# Substitutions in a nanobody against a probable phosphoglycerate mutase

The target was a probable phosphoglycerate mutase from Nocardioidaceae, possibly a single domain of the protein.

Target sequence: MPGMPVRHLYLARHAEPGDDGRLTERGVQQAELLGRRLSKVPFGSVQHGPLPRATETAQLVARQLGSQVPVVELEAAGDYVPHVPSPDEVDPEHRAGVMAFLADVSSAEAAQGAELAAEAIRLLTGPEQGDGDSHHLVVTHAFTVGWLVRHACGAPPWRWLGLDNGHAALTVLRYSTDRPPTMVVFNDMSHLPDELRLTGHTW

Starting nanobody (VHH): QLQLVESGGGLVQAGGSLRLSCTASGSARAMGWFRQGPGKEREFVAVINVDTGETYYVDSVKGRFTISRDNAKNTLYLQMNSLKSEDTAVYYCAAKVGPGEEREYYWGKGTRVTVSS

Modelled complex:
């Protein structure tokens, strides 16, 4: 439909980190290949989480874009637990495992994560306000990608769990006023050769 | 690399008790016990948050098993009371080390518990 403004949200999980939290040699390769894949997209912005692994990935991707696209840190694109469900939210057959997986999350961490998760939705999703299409890249973390995909698909809040995605994998969501959010692709690693795929399991 | 060493398994009659121990070589955010019975998948048993002491148990062991930790010895315990034949399994100690998405479990080699009738 001509004339409908579309927000194109590109979500990339950061590339492979080493023990020091900086990108490995493999991670640098992943980020450079991701950047080459994205080099023709007319991004209006590149945002990234504050941790070194996301920052370094964003910097490497931005080098490939060949433009003066703003590169901006966003705390809401960071690495946090977006939602700790109550046991009653979780299907009974998965309840014990889910609660065990999240057992390390303190009440303070859960509250902070919930605030950041809500902020991510407010800032990054929803139809574009302007007249034309927009393209935004967010270099972020597996939990945040899962949270935003869960939100776009209307799944129960606890189902951000189970939306695993690999280092430097790409997810693309589209927002417009005339239809529900659309997941164009999830966890796409086609820019990576086989030896660089399927790293970084979270679940 | 976190190392986890279990001990305390053995043969016990139904209704009896055993105490499992797991010594860790370093710090974790949470520690827990899993078990794998004959012909079954590994299942969660109990977990403790290292900082808060909060615990969580699978329903089948509530009231019978108690997870605890000695911070000074960096040792995790599982007190198992009122044992049933269904509790027969290899019990594994597990630990989570880091927050967020890059977390992974470190596992011990396991200790066998056999409950005879």
């Amino acid at each position: 439909m001509p004339g409908m403004p579309v927000r194109h949200l590109y979500l990339a999980r950061h590339a492979e980190p080493g023990d020091d939290g900086r990108l490995t040699e493999r991670g640098v390769q992943q980020a450079e290949l991701l950047g080459r894949r994205l080099s023709k997209v007319p991004f209006g912005s590149v945002q990234h989480g504050p941790l070194p692994r996301a920052t370094e990935t964003a910097q490497l991707v931005a080098r490939q874009l060949g433009s003066q696209v703003p590169v901006v840190e966003l705390e809401a694109a960071g690495d946090y637990v977006p939602h700790v469900p109550s046991p009653d939210e979780v299907d009974p057959e998965h309840r014990a495992g889910v609660m065990a997986f999240l057992a390390d999350v303190s009440s303070a961490e859960a509250a902070q994560g919930a605030e950041l998760a809500a902020e991510a939705i407010r800032l990054l999703t929803g139809p574009e306000q302007g007249d034309g299409d927009s393209h935004h890249l967010v270099v972020t973390h597996a939990f945040t990608v899962g949270w935003l995909v869960r939100h776009a698909c209307g799944a129960p809040p606890w189902r951000w769990l189970g939306l695993d995605n690999g280092h430097a994998a790409l997810t693309v969501l589209r927002y417009s006023t005339d239809r529900p959010p659309t997941m164009v692709v999830f966890n796409d690693m086609s820019h990576l050769p086989d030896e660089l795929r399927l790293t970084g399991h979270t679940w | 690399q976190l190392q986890l060493v279990e001990s305390g398994g053995g043969l016990v009659q139904a209704g009896g008790s055993l105490r499992l121990s797991c010594t860790a070589s370093g710090s974790a955010r949470a520690m827990g016990w899993f078990r794998q019975g004959p012909g079954k998948e590994r299942e969660f048993v109990a977990v403790i948050n290292v900082d808060t002491g909060e615990t969580y148990y699978v329903d089948s062991v509530k009231g019978r098993f108690t997870i605890s930790r000695d911070n000074a010895k960096n040792t995790l315990y599982l007190q198992m009371n009122s044992l049933k034949s269904e509790d027969t399994a290899v019990y594994y100690c597990a630990a989570k080390v880091g927050p967020g998405e890059e977390r992974e479990y470190y596992w011990g080699k396991g200790t066998r518990v056999t409950v005879s009738s």

The target site combined a basic pocket (Arg13, His14, Arg53, His167), an adjoining patch (Asp79, Tyr80, Val81, Phe143) and a largely nonpolar stretch from Ala96 to Ala103, followed by acidic Asp104 and Glu109. Numbering is sequential along each chain and follows no antibody scheme. Residues not marked as the target's belong to the nanobody. All structures and outcomes were computed, and none was checked by experiment.

## Val47 to Tyr and Tyr56 to Ile

Changing Val47 to Tyr and Tyr56 to Ile, on either side of CDR2, ranked worse than the start. Tyr47 still lay against target Ala100 and Ala103, Ile56 still met target Met99, and Phe44 gained contact with target Gly97. These contacts did not explain the decline. The start remained the parent sequence, the best design so far.

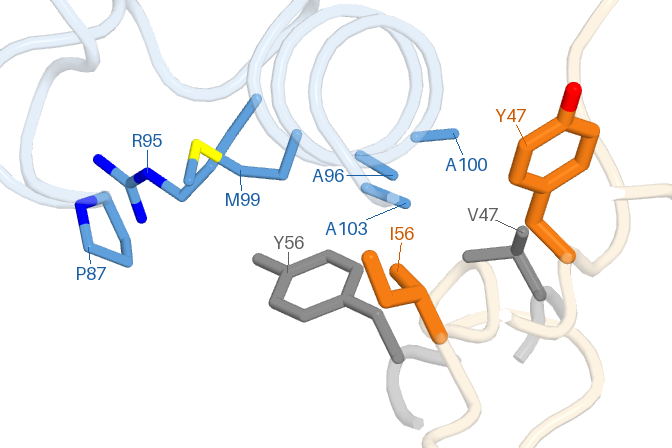
Val47 to Tyr and Tyr56 to Ile near target Met99, Ala100 and Ala103, with old side chains gray, new ones orange and target residues blue. The close-ups each come from a single predicted structure, whose polar contacts are dashed; only those that persist from model to model count as bonds in the text.

## Val47 to Trp, Tyr56 to Glu and Glu102 to Gln

The variant combining Val47 to Trp, Tyr56 to Glu and Glu102 to Gln ranked far worse and was dropped. It could not be placed reliably on the target. Neutralizing Glu102 in CDR3 would remove its salt bridge to target Arg13, though bulk at 47 or charge beside target Met99 could also have mattered.

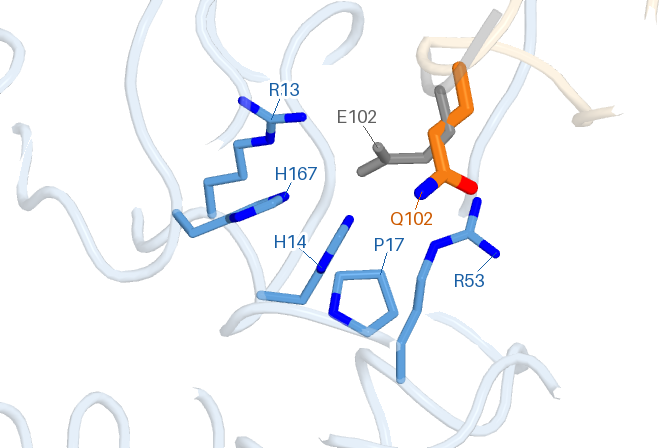
Glu102 to Gln near target Arg13, His14, Arg53 and His167.

## Ala30 to Leu and Gly100 to Leu

Ala30 to Leu in CDR1, with Gly100 to Leu in CDR3, was predicted to improve binding. Leu30 reached target Ala103 as well as Asp104, and Leu100 rested against target Asp79, which glycine had only grazed. The added packing may have outweighed losses that included the salt bridge from Arg29 to target Asp104. Both leucines entered the parent sequence.

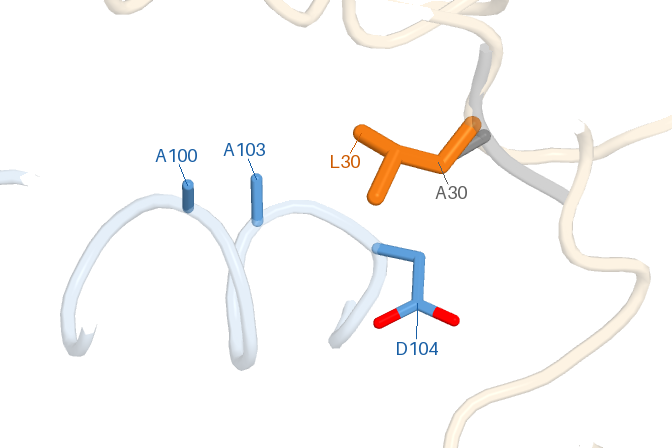
Ala30 to Leu beside target Ala100, Ala103 and Asp104.

## Asn49 to Val and Glu101 to Ile

Substituting Asn49 to Val in CDR2 and Glu101 to Ile in CDR3 underperformed in silico. Val49 touched target Ala103 but could not keep asparagine's hydrogen bond to its backbone. Glu101 had formed salt bridges with target Arg13 and Arg53 and hydrogen bonds with target His14 and His141, whereas isoleucine only brushed target Asp79 in a shifted pose. The lost polar bonds were a likely cost, and the parent sequence stood.

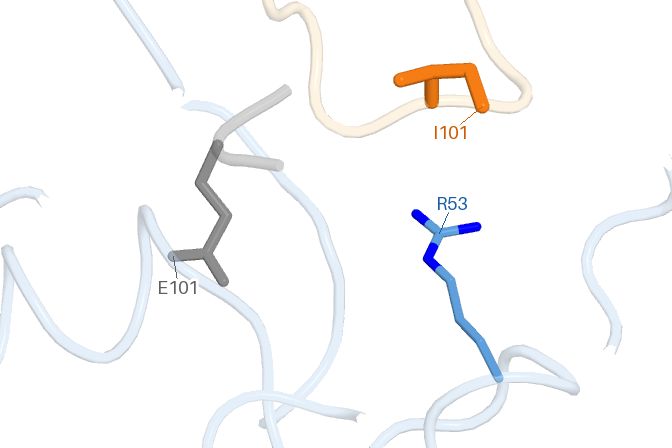
Glu101 to Ile near target Arg53, with the old binder laid onto the new pose.

## Gly98 to Ser and Glu101 to Asp

With Gly98 to Ser and Glu101 to Asp, the nanobody was predicted to bind more tightly. Serine, like glycine, hardly met target Asp104. The shorter acid kept the salt bridge to target Arg13 but gave up target Arg53, His14 and His141, while Glu102 gained packing against target His167. The contacts offered no clear reason for the gain. Both substitutions were carried forward.

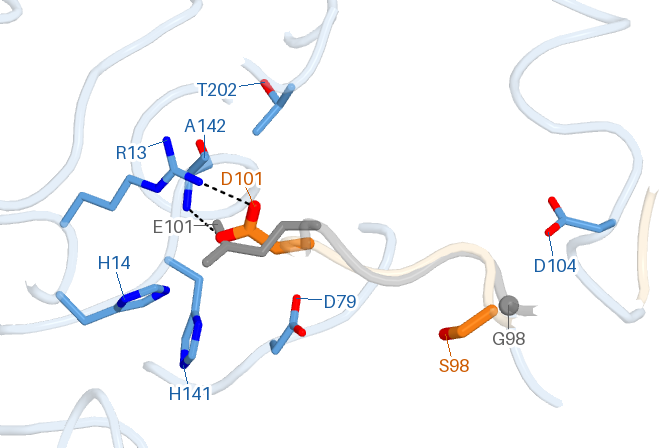
Gly98 to Ser and Glu101 to Asp with target Arg13, His14, Asp79 and Asp104.

## Arg29 to Asn and Pro99 to Leu

Arg29 to Asn in CDR1 and Pro99 to Leu in CDR3 were together predicted to impair binding severely. Arginine had paired with target Glu109 and hydrogen-bonded to the backbone of target Asp104, and the short, neutral asparagine did neither. Leu99 kept proline's contact with target Val105 but lost target Asp104. A looser hold on this acidic segment was a plausible cause, and neither change was kept.

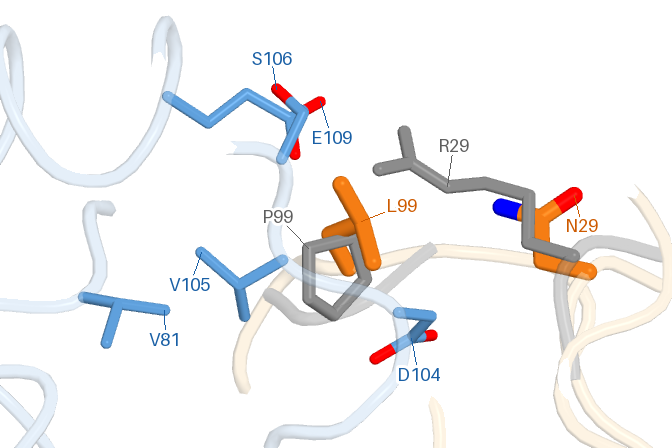
Arg29 to Asn and Pro99 to Leu near target Asp104, Val105 and Glu109.

## Arg29 to Phe and Tyr56 to Val

Pairing Arg29 to Phe with Tyr56 to Val ranked far worse than the parent sequence, which was retained. No dependable binding geometry emerged. Phenylalanine had no charge to offer target Glu109, and valine was probably too small to span target Met99, Ala100 and Ala103 as the tyrosine ring had.

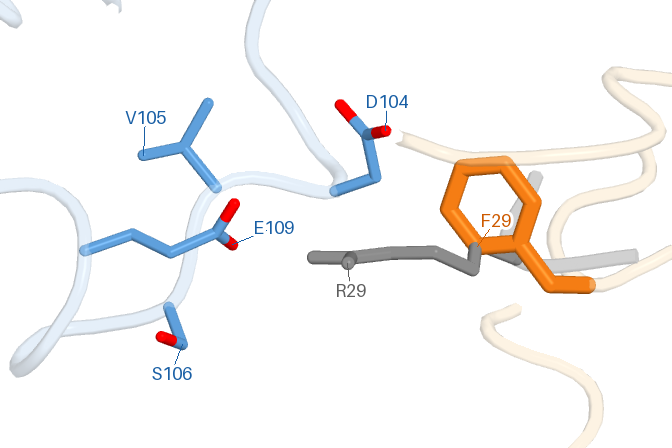
Arg29 to Phe beside target Asp104, Ser106 and Glu109.

## Leu30 to Tyr, Val47 to Tyr and Tyr56 to Gly

Leu30 to Tyr, Val47 to Tyr and Tyr56 to Gly together underperformed badly in silico and were discarded. The original side chains had covered the target surface between Met99 and Asp104, but the variant's placement was uncertain. The new rings may have crowded that surface while glycine left part of it bare.

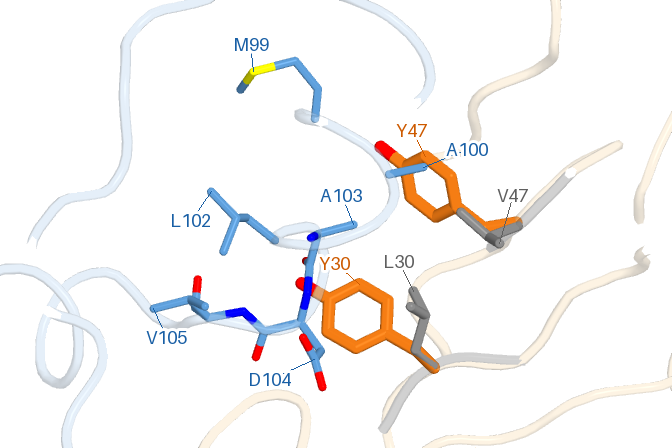
Leu30 to Tyr and Val47 to Tyr, laid onto the earlier design's pose, near target Ala100, Ala103 and Asp104.

## Leu30 to Asn, Asp101 to Trp and Glu102 to Ser

A variant carrying Leu30 to Asn, Asp101 to Trp and Glu102 to Ser was predicted to bind far more weakly. It gave no trustworthy complex and was set aside. Both acids had paired with target Arg13, and Glu102 had also hydrogen-bonded to target His14 and His167. Leaving the basic pocket without an acid probably hurt, although the loss of Leu30 could not be separated out.

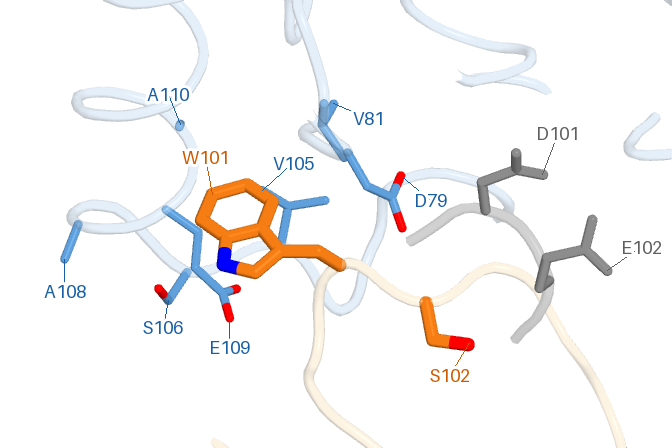
Asp101 to Trp and Glu102 to Ser, laid onto the earlier design's pose, with target Asp79, Val81 and Glu109.

## Asn49 to Trp, Tyr56 to Leu and Asp101 to Tyr

The combination of Asn49 to Trp, Tyr56 to Leu and Asp101 to Tyr ranked far worse, leaving the parent sequence unchanged. Its contacts were too uncertain to interpret. Large rings had replaced the small polar groups bonded to target Ala103 and Arg13, so crowding and lost bonds were both possible.

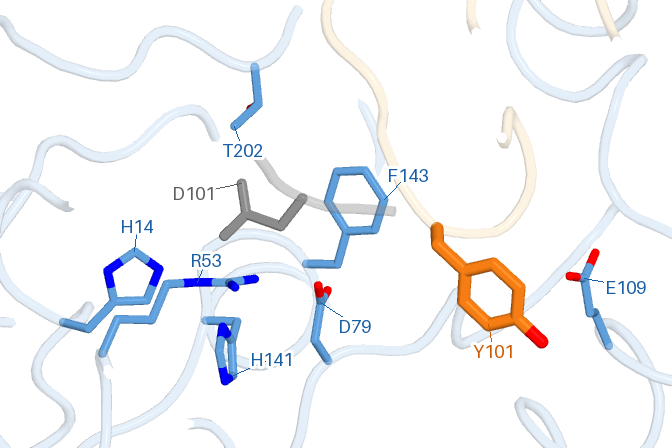
Asp101 to Tyr, laid onto the earlier design's pose, near target His14, Arg53, Asp79 and Phe143.

## Tyr56 to Trp and Leu100 to Val

Changing Tyr56 to Trp and Leu100 to Val was predicted to impair binding. Trp56 kept target Ala103 but lost target Met99 and Ala100. Val100 held leucine's contacts with target Asp79 and Tyr80 and added target Phe143, while Pro99 came away from target Asp104 and Val105. The lost packing may have dominated, and the variant was dropped.

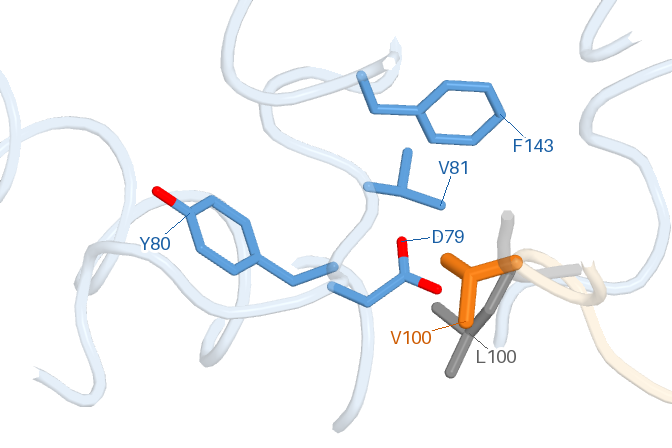
Leu100 to Val against target Asp79, Tyr80, Val81 and Phe143.

## Leu30 to Ala and Leu100 to Gly

Reverting Leu30 to Ala and Leu100 to Gly ranked far worse. Ala30 no longer reached target Ala103, and Gly100 lost target Tyr80 and only skimmed target Asp79 and Phe143. This supported a packing role for the leucines as a pair, and both stayed in the parent sequence.

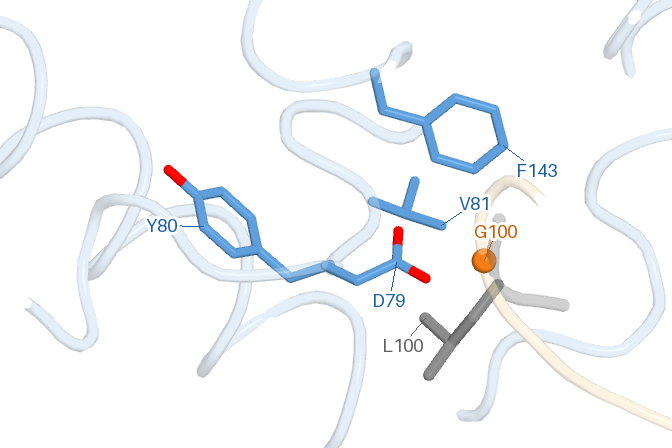
Leu100 to Gly beside target Asp79, Tyr80 and Phe143.

## Leu100 to Phe and Tyr105 to Glu

The CDR3 substitutions Leu100 to Phe and Tyr105 to Glu underperformed in silico and were not kept. Phe100 added target Val81 and Glu109 to leucine's contacts, while Glu105 lost tyrosine's faint contact with target Ala100. Broader contact did not give a better rank, and the responsible substitution remained unclear.

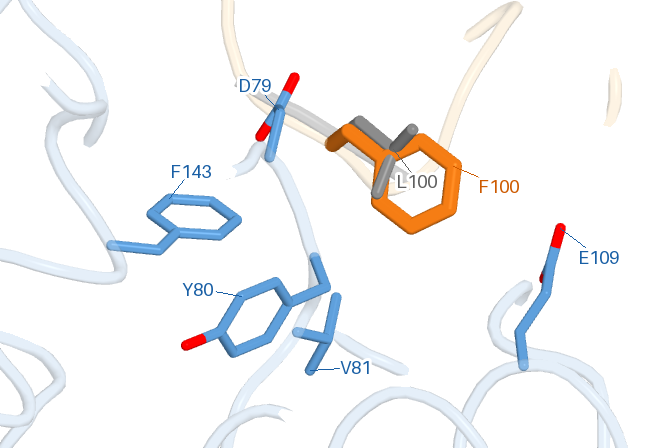
Leu100 to Phe among target Asp79, Tyr80, Val81 and Glu109.

## Arg29 to Ser and Leu30 to Val

With Arg29 to Ser and Leu30 to Val, the nanobody was predicted to bind much more weakly. Ser29 hydrogen-bonded to target Asp104 but could not replace the salt bridge to target Glu109, and Val30 fell short of target Ala103. Pro99 and Leu100 also lost packing, suggesting that these CDR1 residues helped seat CDR3. The parent sequence was retained.

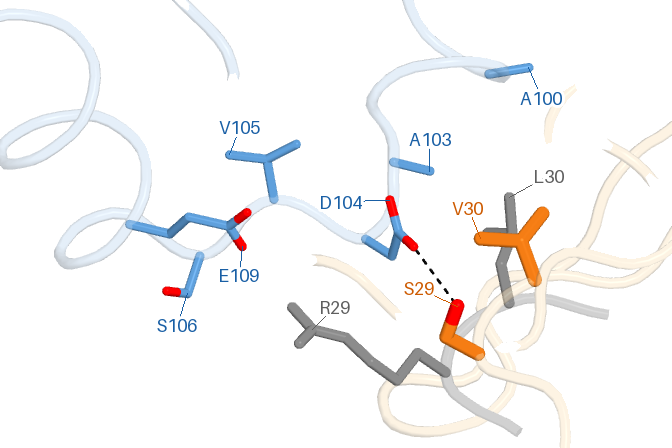
Arg29 to Ser and Leu30 to Val near target Ala103, Asp104 and Glu109.

## Lys96 to Arg and Pro99 to Val

Lys96 to Arg with Pro99 to Val, both in CDR3, outperformed the parent sequence in silico and replaced it. Arg96 preserved lysine's salt bridge to target Asp104 and hydrogen bond to the backbone of target Phe101. Position 99 moved from target Asp104 and Val105 onto target Phe101 and Phe143, plausibly better partners for a nonpolar side chain. Asp101 lost its bridge to target Arg13 but also its like-charge approach to target Asp79, and Glu102 gained a bridge to target Arg53. Neither substitution was tested alone.

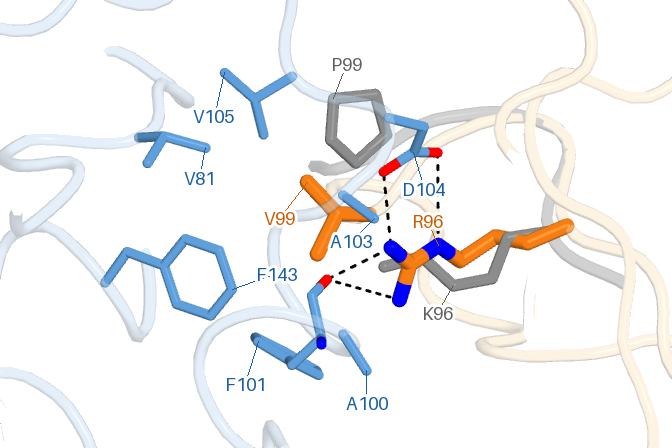
Lys96 to Arg and Pro99 to Val with target Phe101, Asp104 and Phe143.

## Leu30 to Ala, Thr55 to Ala and Glu104 to Asp

The variant with Leu30 to Ala, Thr55 to Ala and Glu104 to Asp ranked worse and was discarded. Ala30 only brushed target Ala103 and Asp104, where leucine had sat closely. Position 55 in CDR2 made no lasting contact either way, and position 104 in CDR3 lost only a marginal one with target Phe101. Losing Leu30 was therefore the likeliest cause, though unproven.

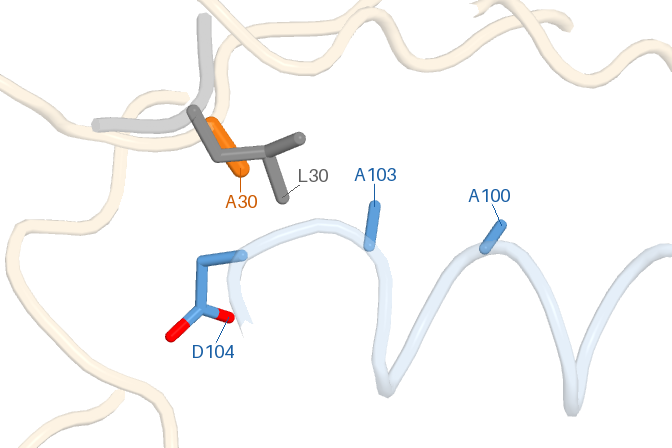
Leu30 to Ala beside target Ala100, Ala103 and Asp104.

## Asp51 to Ala, Glu54 to Lys and Glu104 to Gly

Asp51 to Ala and Glu54 to Lys in CDR2, together with Glu104 to Gly, were predicted to improve binding and were kept. None of the new residues touched the target consistently, although the Val99 backbone gained a hydrogen bond to target Asp104. Reduced negative charge or a more flexible CDR3 might have helped, but direct contacts did not explain the result.

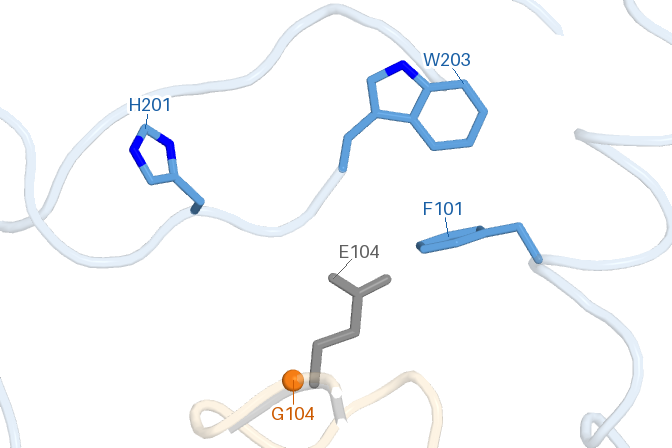
Glu104 to Gly with target Phe101, His201 and Trp203.

## The resulting design

That last variant was the best overall. It ranked far better than the start and had a confidently predicted interface. It carried Ala30 to Leu, Asp51 to Ala, Glu54 to Lys, Lys96 to Arg, Gly98 to Ser, Pro99 to Val, Gly100 to Leu, Glu101 to Asp and Glu104 to Gly.

Final sequence: QLQLVESGGGLVQAGGSLRLSCTASGSARLMGWFRQGPGKEREFVAVINVATGKTYYVDSVKGRFTISRDNAKNTLYLQMNSLKSEDTAVYYCAARVSVLDERGYYWGKGTRVTVSS

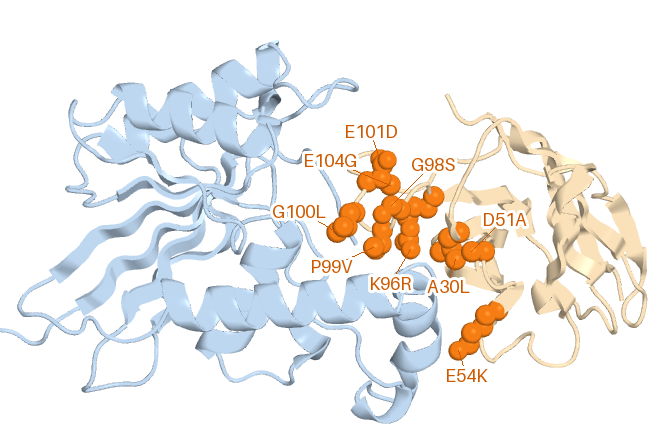
The whole final complex, with the target pale blue, the binder pale orange and side chains that differ from the start as orange spheres.

## What this target wants from a binder

Every variant combined substitutions, so preferences at single positions remain inferences. The predictions favored matching charges on both sides of the site. Arg29 and Arg96 paired with target Glu109 and Asp104, respectively, while Glu102 engaged target Arg13, His14 and His167. Position 101 fared best with an acid, although Asp101 was not among the final design's main contacts.

Between these anchors, the predictions favored medium-sized aliphatic side chains: Leu30 against target Ala103 and Asp104, Val99 against target Phe101 and Phe143, and Leu100 over target Asp79, Tyr80, Val81 and Phe143. Phe44, Val47 and Tyr56 covered the target helix around Ala100, and Asn49 hydrogen-bonded to the backbone of target Ala103.

The predictions disfavored variants that removed the charge at 29, 101 or 102, shortened the leucines, replaced Tyr56, or put aromatic rings at 30, 47, 49, 100 or 101.